Mutating an antibody Fv against translation initiation factor IF-1

The target is translation initiation factor IF-1 from Verrucomicrobiota: MPGEFTIRAKGIVREYLPPATFLVELANGHRLFARVPFKHRDKVSDIKSDSNVIVEISPTDFSNGVLVLDKD

The starting Fv, with each chain numbered sequentially: VH: EVQLVQSGAEVKKPGSSVKVSCKASGGTLRNYYVSWVRQAPGQGLEWMGGIIPILGTANYAQKFQGRVTITADESTSTAYMELSSLRSEDTAVYYCARMNPLSPDYYFDSWGQGTLVTVSS VL: NFMLTQPHSVSESPGKTVTISCTRSSGNIGDDNVYWYQQRPGSAPTTVIYRNTNRPSGVPDRFSGSIDSSSNSASLTISGLKTEDEADYYCQSADVSASAYVFGGGTKLTVL

Computed backbone of the complex, before any changes:
Amino acid sequence: MPGEFTIRAKGIVREYLPPATFLVELANGHRLFARVPFKHRDKVSDIKSDSNVIVEISPTDFSNGVLVLDKD
Amino acid sequence: EVQLVQSGAEVKKPGSSVKVSCKASGGTLRNYYVSWVRQAPGQGLEWMGGIIPILGTANYAQKFQGRVTITADESTSTAYMELSSLRSEDTAVYYCARMNPLSPDYYFDSWGQGTLVTVSS
Amino acid sequence: NFMLTQPHSVSESPGKTVTISCTRSSGNIGDDNVYWYQQRPGSAPTTVIYRNTNRPSGVPDRFSGSIDSSSNSASLTISGLKTEDEADYYCQSADVSASAYVFGGGTKLTVL
Repeated sequence: MPGEFTIRAKGIVREYLPPATFLVELANGHRLFARVPFKHRDKVSDIKSDSNVIVEISPTDFSNGVLVLDKD
Repeated sequence: EVQLVQSGAEVKKPGSSVKVSCKASGGTLRNYYVSWVRQAPGQGLEWMGGIIPILGTANYAQKFQGRVTITADESTSTAYMELSSLRSEDTAVYYCARMNPLSPDYYFDSWGQGTLVTVSS
Repeated sequence: NFMLTQPHSVSESPGKTVTISCTRSSGNIGDDNVYWYQQRPGSAPTTVIYRNTNRPSGVPDRFSGSIDSSSNSASLTISGLKTEDEADYYCQSADVSASAYVFGGGTKLTVL
């Protein structure tokens, strides 16, 4: 939600899980489910195993995040 | 040791629906990816869809879109697959399988015993 | 959307080595992890190879998996064949663009 604070972290895609969910591993070895926002559904096929990605994670739930696919 | 225990065999008429259950005995489905795969007699494995119960998100193979619904009940560690508008070509053994994607050794580590669904007039 | 093509059947004598291929029709075989399943008659499948080359605990080391980018294929190799290896074998990968898992057509292994 807008107004919530989130953490951006770098990670590596390890697996695709239908639907539009990627297993991402952070540098510290933590693994989480990273969803692709609906507005970026056309970019899902560009994300490959071992791709470097950025995820947004709530500090209160480290199991779930959202892929950052807007530039940067 | 976790076992995926599926509901029993069913005989259905064309046009009806079937709902197959898949219960994790001695474990959980909470953090797992649960996949449903079917196998018609003498045929190969065919993916139907899957669900991540903790996220509540399900997805279906395009062939089954509109006829299949996959759900999970975390409190009972049970996943369900419902297939509607049954036809004779839906006669198959239906399997559930689970994978722990948060484990570094992620793979489908448990498969249900299979549920035979026979669709005949 | 891609397909995974396997030979319909292979056969070999006990103690010998067999290789089962899994050829991806489009895109790159290395883009998505490949899994291999063994299915004995009347039984549910079991995983024998995960993420291209890894064996689950309890799977004998005579089972191995590999990826070949030049032929756009994955392979399951079984050495020291035993009669208990007689089964159907399936490869599987994820098709991200189709939001689906894709299975190969399966290979019946006969151990003569």

All structures and binding effects described here are computed, and none has been tested by experiment.

Round 1 makes light-chain Asp95Phe in CDR-L3, and predicted binding is unchanged. The starting Fv has no reliable placement on the target, and trading a negative charge for an aromatic ring does not give it one. There are no contacts to interpret, and the starting design remains the baseline.

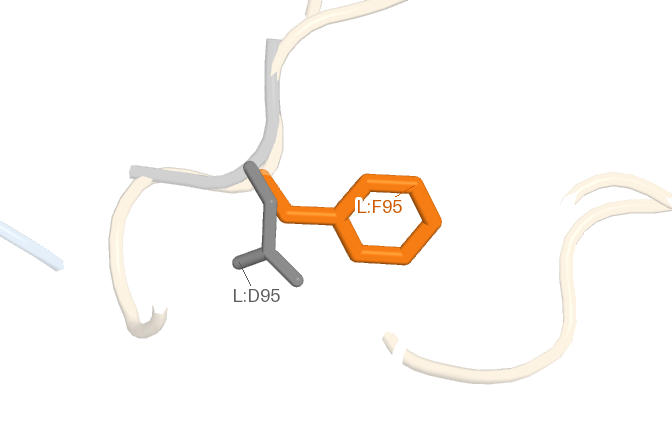
Light-chain Asp95Phe, with the old side chain in gray and the new one in orange; target residues, blue in the close-ups, are too distant to appear here. In every panel, a dashed line is a polar contact in that particular model; the discussion ignores those that don't recur across predictions.

Round 2 tries heavy-chain Ser103Gly in CDR-H3, which is expected to leave affinity about the same. Glycine removes a hydroxyl and frees the backbone, but where the Fv sits on the target is still uncertain. Ser103 stays.

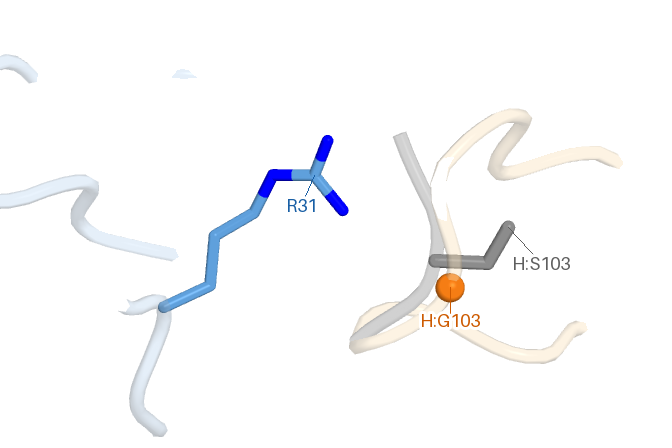
Heavy-chain Ser103Gly, shown with target Arg31.

In round 3, heavy-chain Pro101Ser in CDR-H3 is predicted to strengthen binding. The Fv now takes a credible position, with Ser101 resting against Leu23 and Phe33 on the target's strands. Proline restricts the backbone and has no amide hydrogen, so its removal may let the loop adopt a shape that suits this surface. The mutation enters the baseline.

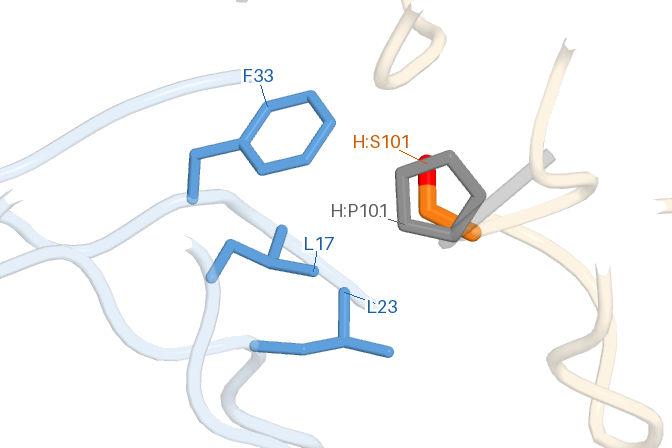
Heavy-chain Pro101Ser, with target Leu17, Leu23 and Phe33.

Round 4 introduces light-chain Ala100Thr in CDR-L3, and predicted binding is reduced. Alanine only grazes target Pro18, and with threonine the complex no longer has a dependable arrangement. A branched side chain may be hard to accommodate here, though there are no new contacts to check this against. Ala100 is retained.

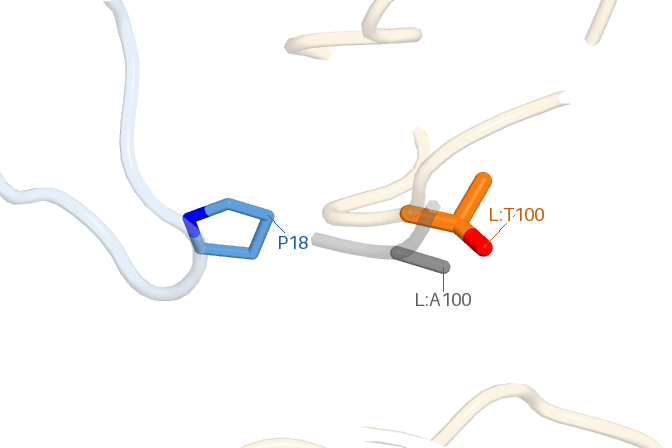
Light-chain Ala100Thr beside target Pro18.

Light-chain Asp32Gln in CDR-L1, the mutation of round 5, is expected to enhance affinity. Aspartate has no lasting contact with the target, whereas glutamine forms a hydrogen bond to the backbone of target Ile47. Its extra length and its amide, which can donate hydrogen bonds, probably make this possible. Elsewhere, heavy-chain Asn59 and Met99 come against target Pro18 and Glu15, respectively, and light-chain Asp31 meets target Lys48, while heavy-chain Ser101 leaves target Phe33. Gln32 is carried forward.

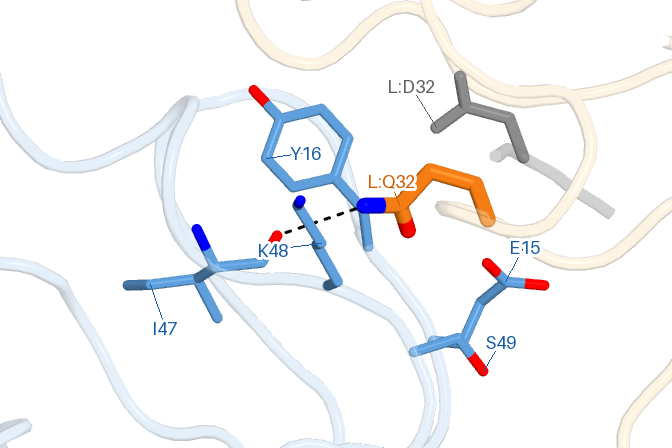
Light-chain Asp32Gln, with target Glu15, Tyr16, Ile47, Lys48 and Ser49.

Round 6 tests heavy-chain Leu55Met in CDR-H2, which is predicted to weaken binding. Leucine lies against target Phe33, Arg35 and Asn64. Methionine keeps these neighbors and adds target Thr21, and heavy-chain Ser101 regains target Phe33, so the contacts do not explain the loss. One possibility is the cost of holding a more flexible side chain in place. The baseline keeps Leu55.

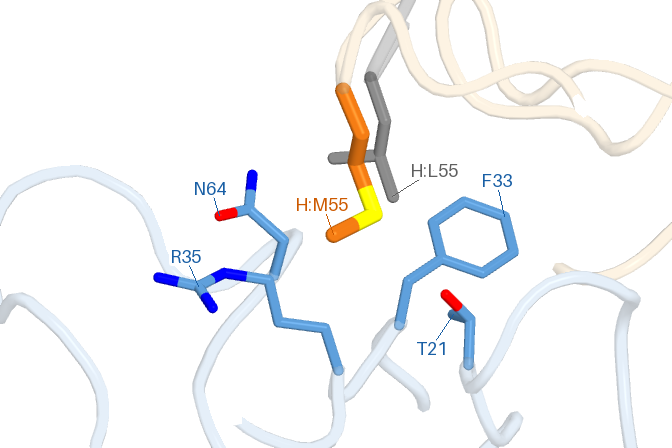
Heavy-chain Leu55Met among target Thr21, Phe33, Arg35 and Asn64.

With heavy-chain Ile54Leu in round 7, also in CDR-H2, predicted binding is essentially unchanged. Both isomers touch target Phe33. Leucine also reaches target Ser63, and the backbone of heavy-chain Ser101 gains a hydrogen bond to target Arg31. Either aliphatic shape appears adequate beside the aromatic ring, and Ile54 stays.

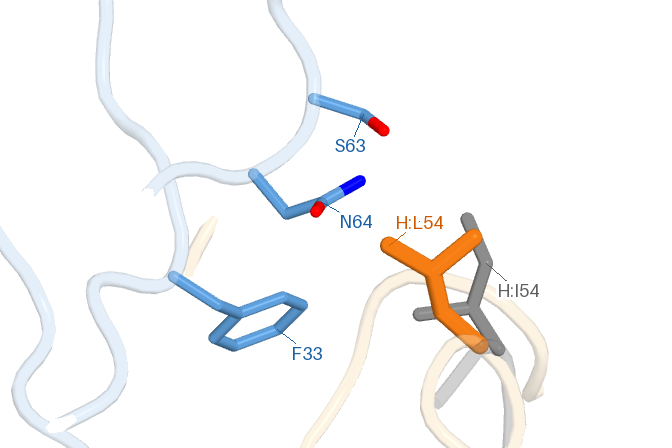
Heavy-chain Ile54Leu, with target Phe33, Ser63 and Asn64.

Round 8 makes light-chain Tyr101Ser in CDR-L3, with little expected effect on affinity. Tyrosine hydrogen-bonds to the backbone of target Tyr16 and leans on Pro18, while serine merely brushes Pro18. Heavy-chain Met99 also loses target Glu15, but heavy-chain Ile52 and Ser101 pick up target Pro19 and Phe33, respectively. These gains may offset the missing ring. The mutation is not adopted.

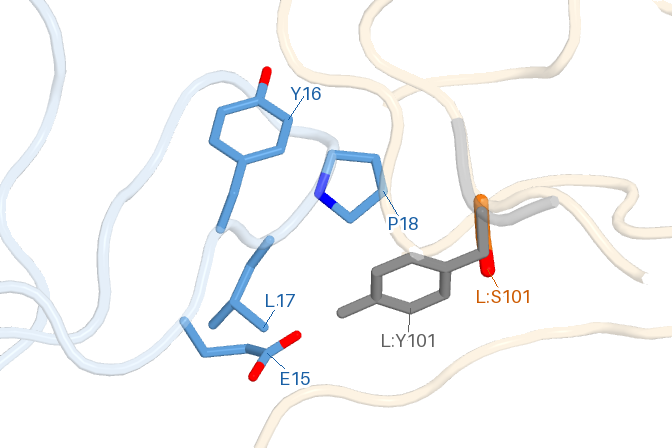
Light-chain Tyr101Ser alongside target Glu15, Tyr16, Leu17 and Pro18.

In round 9, heavy-chain Ser101Pro restores the original CDR-H3 residue and is predicted to weaken binding. Serine touches target Leu23 in this baseline. Proline touches both Leu23 and Phe33, and its backbone and that of heavy-chain Ser103 hydrogen-bond to target Arg31, while heavy-chain Pro104 loses its contact with that arginine. The added contacts would not suggest a loss, but the result agrees with round 3 and may reflect an unfavorable loop shape imposed by proline. Ser101 remains.

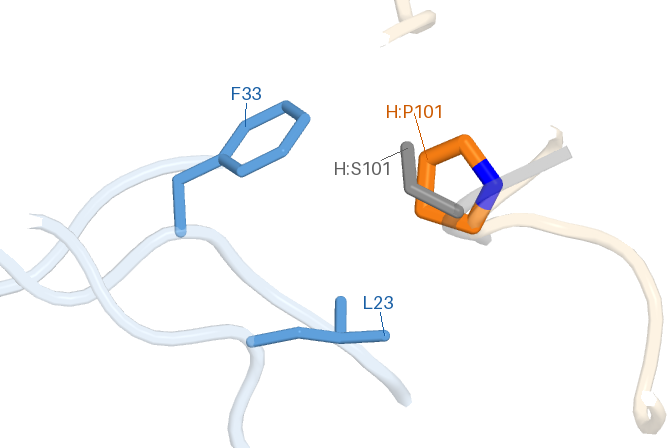
Heavy-chain Ser101Pro, with target Leu23 and Phe33.

Round 10 brings heavy-chain Met99Arg in CDR-H3, and predicted binding is greatly improved. Methionine lies against target Glu15 and Leu17, placing a nonpolar group beside a carboxylate. Arginine instead forms a salt bridge with Glu15. Pairing that charge probably outweighs what is given up, which includes the contact of heavy-chain Ser101 with target Leu23 and a hydrogen bond from light-chain Ser99 to target Tyr16. Arg99 joins the baseline.

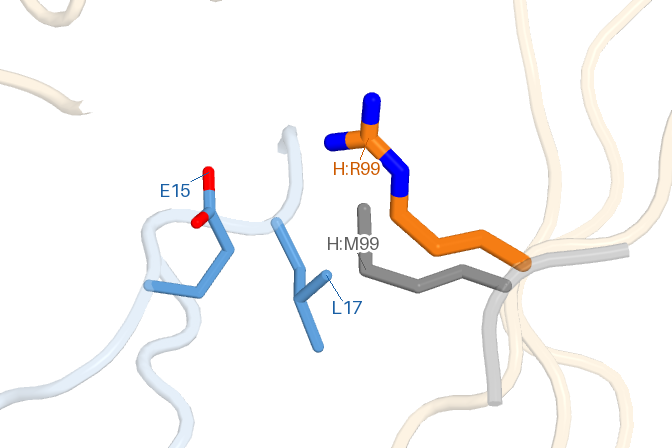
Heavy-chain Met99Arg, with target Glu15 and Leu17.

Heavy-chain Tyr33Ile in CDR-H1 follows in round 11 and is expected to reduce affinity. Tyrosine covers target Leu17 and Pro18 and hydrogen-bonds to the Pro18 backbone. Isoleucine keeps Leu17 and finds target Phe33, but lets go of Pro18 altogether. The site seems to need the reach of the ring, its hydroxyl, or both. Tyr33 is kept.

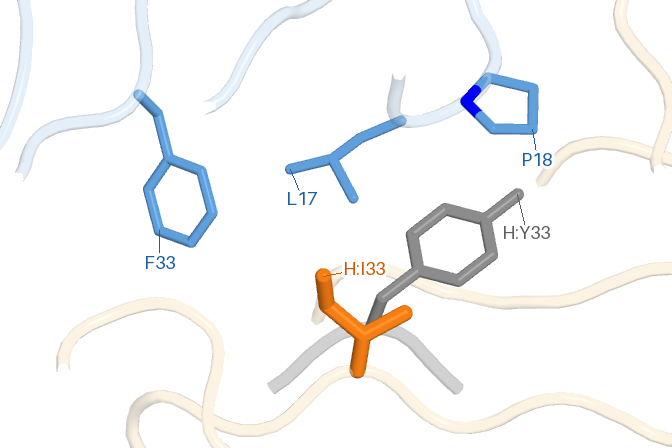
Heavy-chain Tyr33Ile near target Leu17, Pro18 and Phe33.

Round 12 tries heavy-chain Tyr106Ser in CDR-H3, which is predicted to weaken binding sharply. The tyrosine spans Glu15 and Leu23 on the target's strands, whereas serine makes no persistent contact. Serine is probably too short to fill this space, and no other residue gains a contact in compensation. The baseline retains Tyr106.

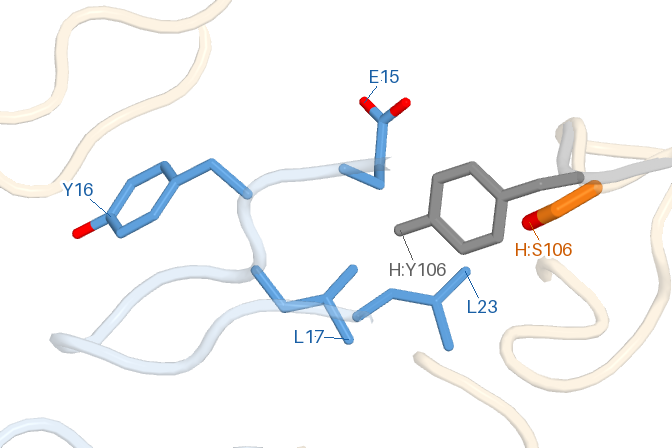
Heavy-chain Tyr106Ser, with target Glu15, Tyr16, Leu17 and Leu23.

For heavy-chain Ile52Phe in CDR-H2, tested in round 13, predicted binding is reduced. Isoleucine sits against target Thr21. Phenylalanine contacts target Phe33 instead, and heavy-chain Ile54 loses its own contact with that residue. The larger ring appears to displace a neighbor while giving up the original packing. Ile52 stays.

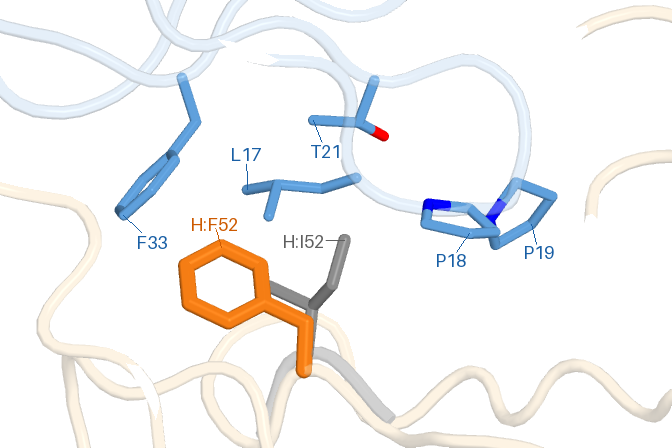
Heavy-chain Ile52Phe, with target Leu17, Pro18, Pro19, Thr21 and Phe33.

Round 14 makes heavy-chain Arg99His in CDR-H3, and expected affinity holds about level. Histidine loses the salt bridge to target Glu15 and has no stable contact of its own. However, light-chain Arg51 now pairs with Glu15, and heavy-chain Asn100 meets target Leu17. This suggests that what matters is a positive partner for Glu15, which either chain can supply. The baseline keeps Arg99.

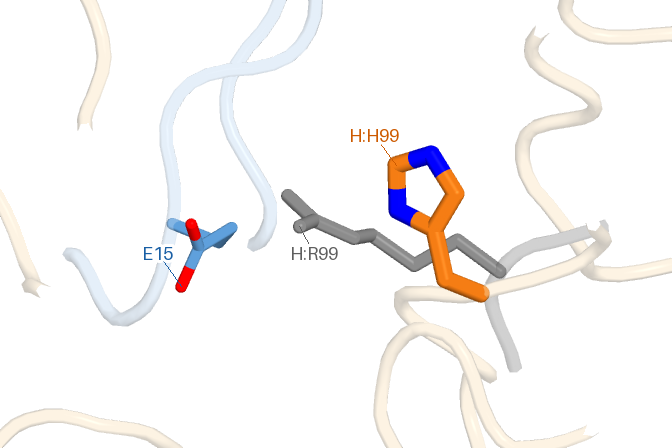
Heavy-chain Arg99His, shown with target Glu15.

In round 15, light-chain Val96Tyr in CDR-L3 is expected to reduce affinity substantially. Valine fits against target Tyr16 and the helical residues Val44 and Ser45. Tyrosine keeps these and extends to target Phe22 and Ile47, but light-chain Gln32 loses its hydrogen bond to the Ile47 backbone. The bulky ring may crowd out the interaction gained in round 5. Val96 is retained.

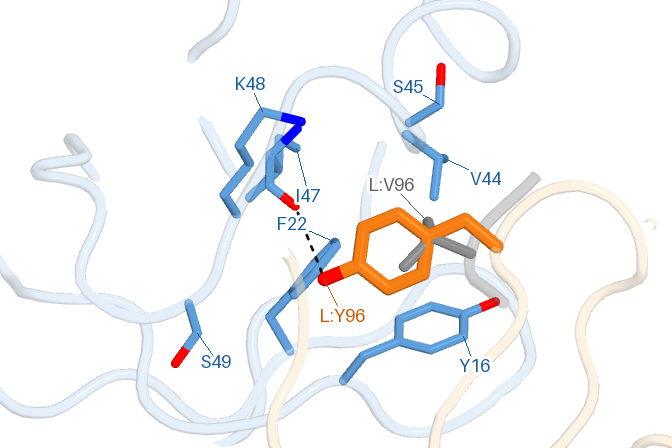
Light-chain Val96Tyr among target Tyr16, Phe22, Val44, Ser45 and Ile47.

Round 16 tests heavy-chain Ser101Asn in CDR-H3, and predicted binding is unchanged. Serine touches target Phe33 in the current baseline, while asparagine touches target Leu23 and forms a hydrogen bond through its backbone to target Arg31. Both small polar residues serve despite different contacts, which fits the idea that backbone freedom matters most here. Ser101 stays.

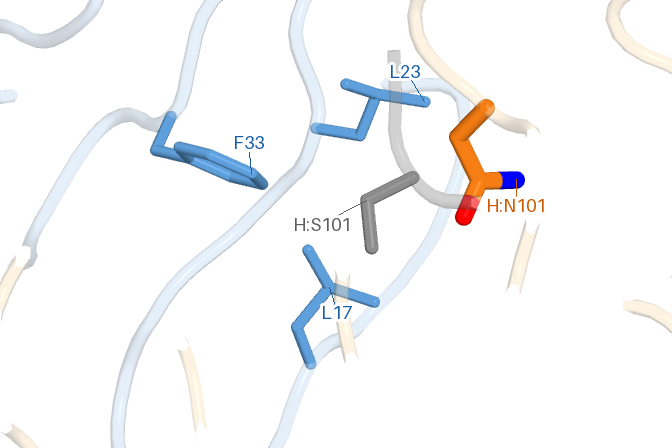
Heavy-chain Ser101Asn, with target Leu17, Leu23 and Phe33.

The best design is the baseline set in round 10, carrying heavy-chain Pro101Ser/Met99Arg and light-chain Asp32Gln. Its predicted binding is greatly improved over the start, although confidence in the modeled interface is only moderate.

Its sequence is: VH: EVQLVQSGAEVKKPGSSVKVSCKASGGTLRNYYVSWVRQAPGQGLEWMGGIIPILGTANYAQKFQGRVTITADESTSTAYMELSSLRSEDTAVYYCARRNSLSPDYYFDSWGQGTLVTVSS VL: NFMLTQPHSVSESPGKTVTISCTRSSGNIGDQNVYWYQQRPGSAPTTVIYRNTNRPSGVPDRFSGSIDSSSNSASLTISGLKTEDEADYYCQSADVSASAYVFGGGTKLTVL

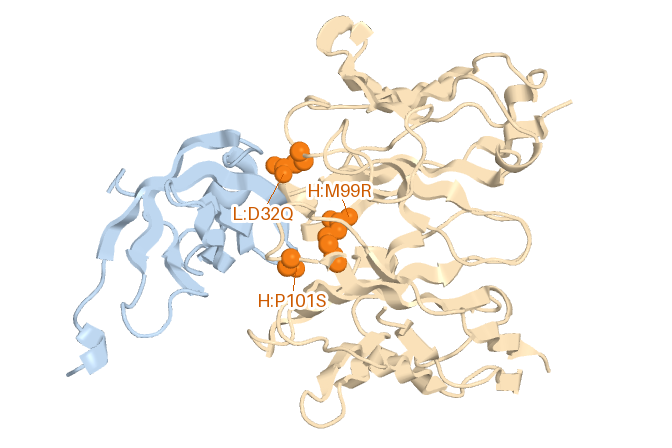
The whole final complex, with the target in pale blue, the Fv in pale orange and the side chains that differ from the start as orange spheres.

The predictions favor a binder that gives target Glu15 a positive partner and covers the nonpolar surface formed by target Leu17, Pro18, Leu23 and Phe33. Arginine at heavy-chain 99 supplies the charge directly, and histidine does about as well, with light-chain Arg51 taking over the salt bridge. Tyrosine is preferred at heavy-chain 106, across target Glu15 and Leu23, and at heavy-chain 33, where it reaches the backbone of target Pro18. Heavy-chain 101 suits serine or asparagine. In CDR-H2, the favored residues are aliphatic: isoleucine at 52, isoleucine or leucine at 54, and leucine at 55.

On the light chain, the predictions favor glutamine at 32, bonded to the backbone of target Ile47, together with a compact valine at 96. Light-chain Asp31 forms a salt bridge with target Lys48, and light-chain Asn33 and Tyr35 hydrogen-bond to target Glu15, though no round tests their importance. Light-chain 101 tolerates serine in place of tyrosine.

The predictions argue against proline at heavy-chain 101, methionine at heavy-chain 55 or 99, and shrinking the tyrosines at heavy-chain 33 and 106. They also disfavor added bulk at heavy-chain 52 and light-chain 96 and 100. A side chain that touches more of this target can still lower predicted affinity, so each new contact is best weighed against what its neighbors lose.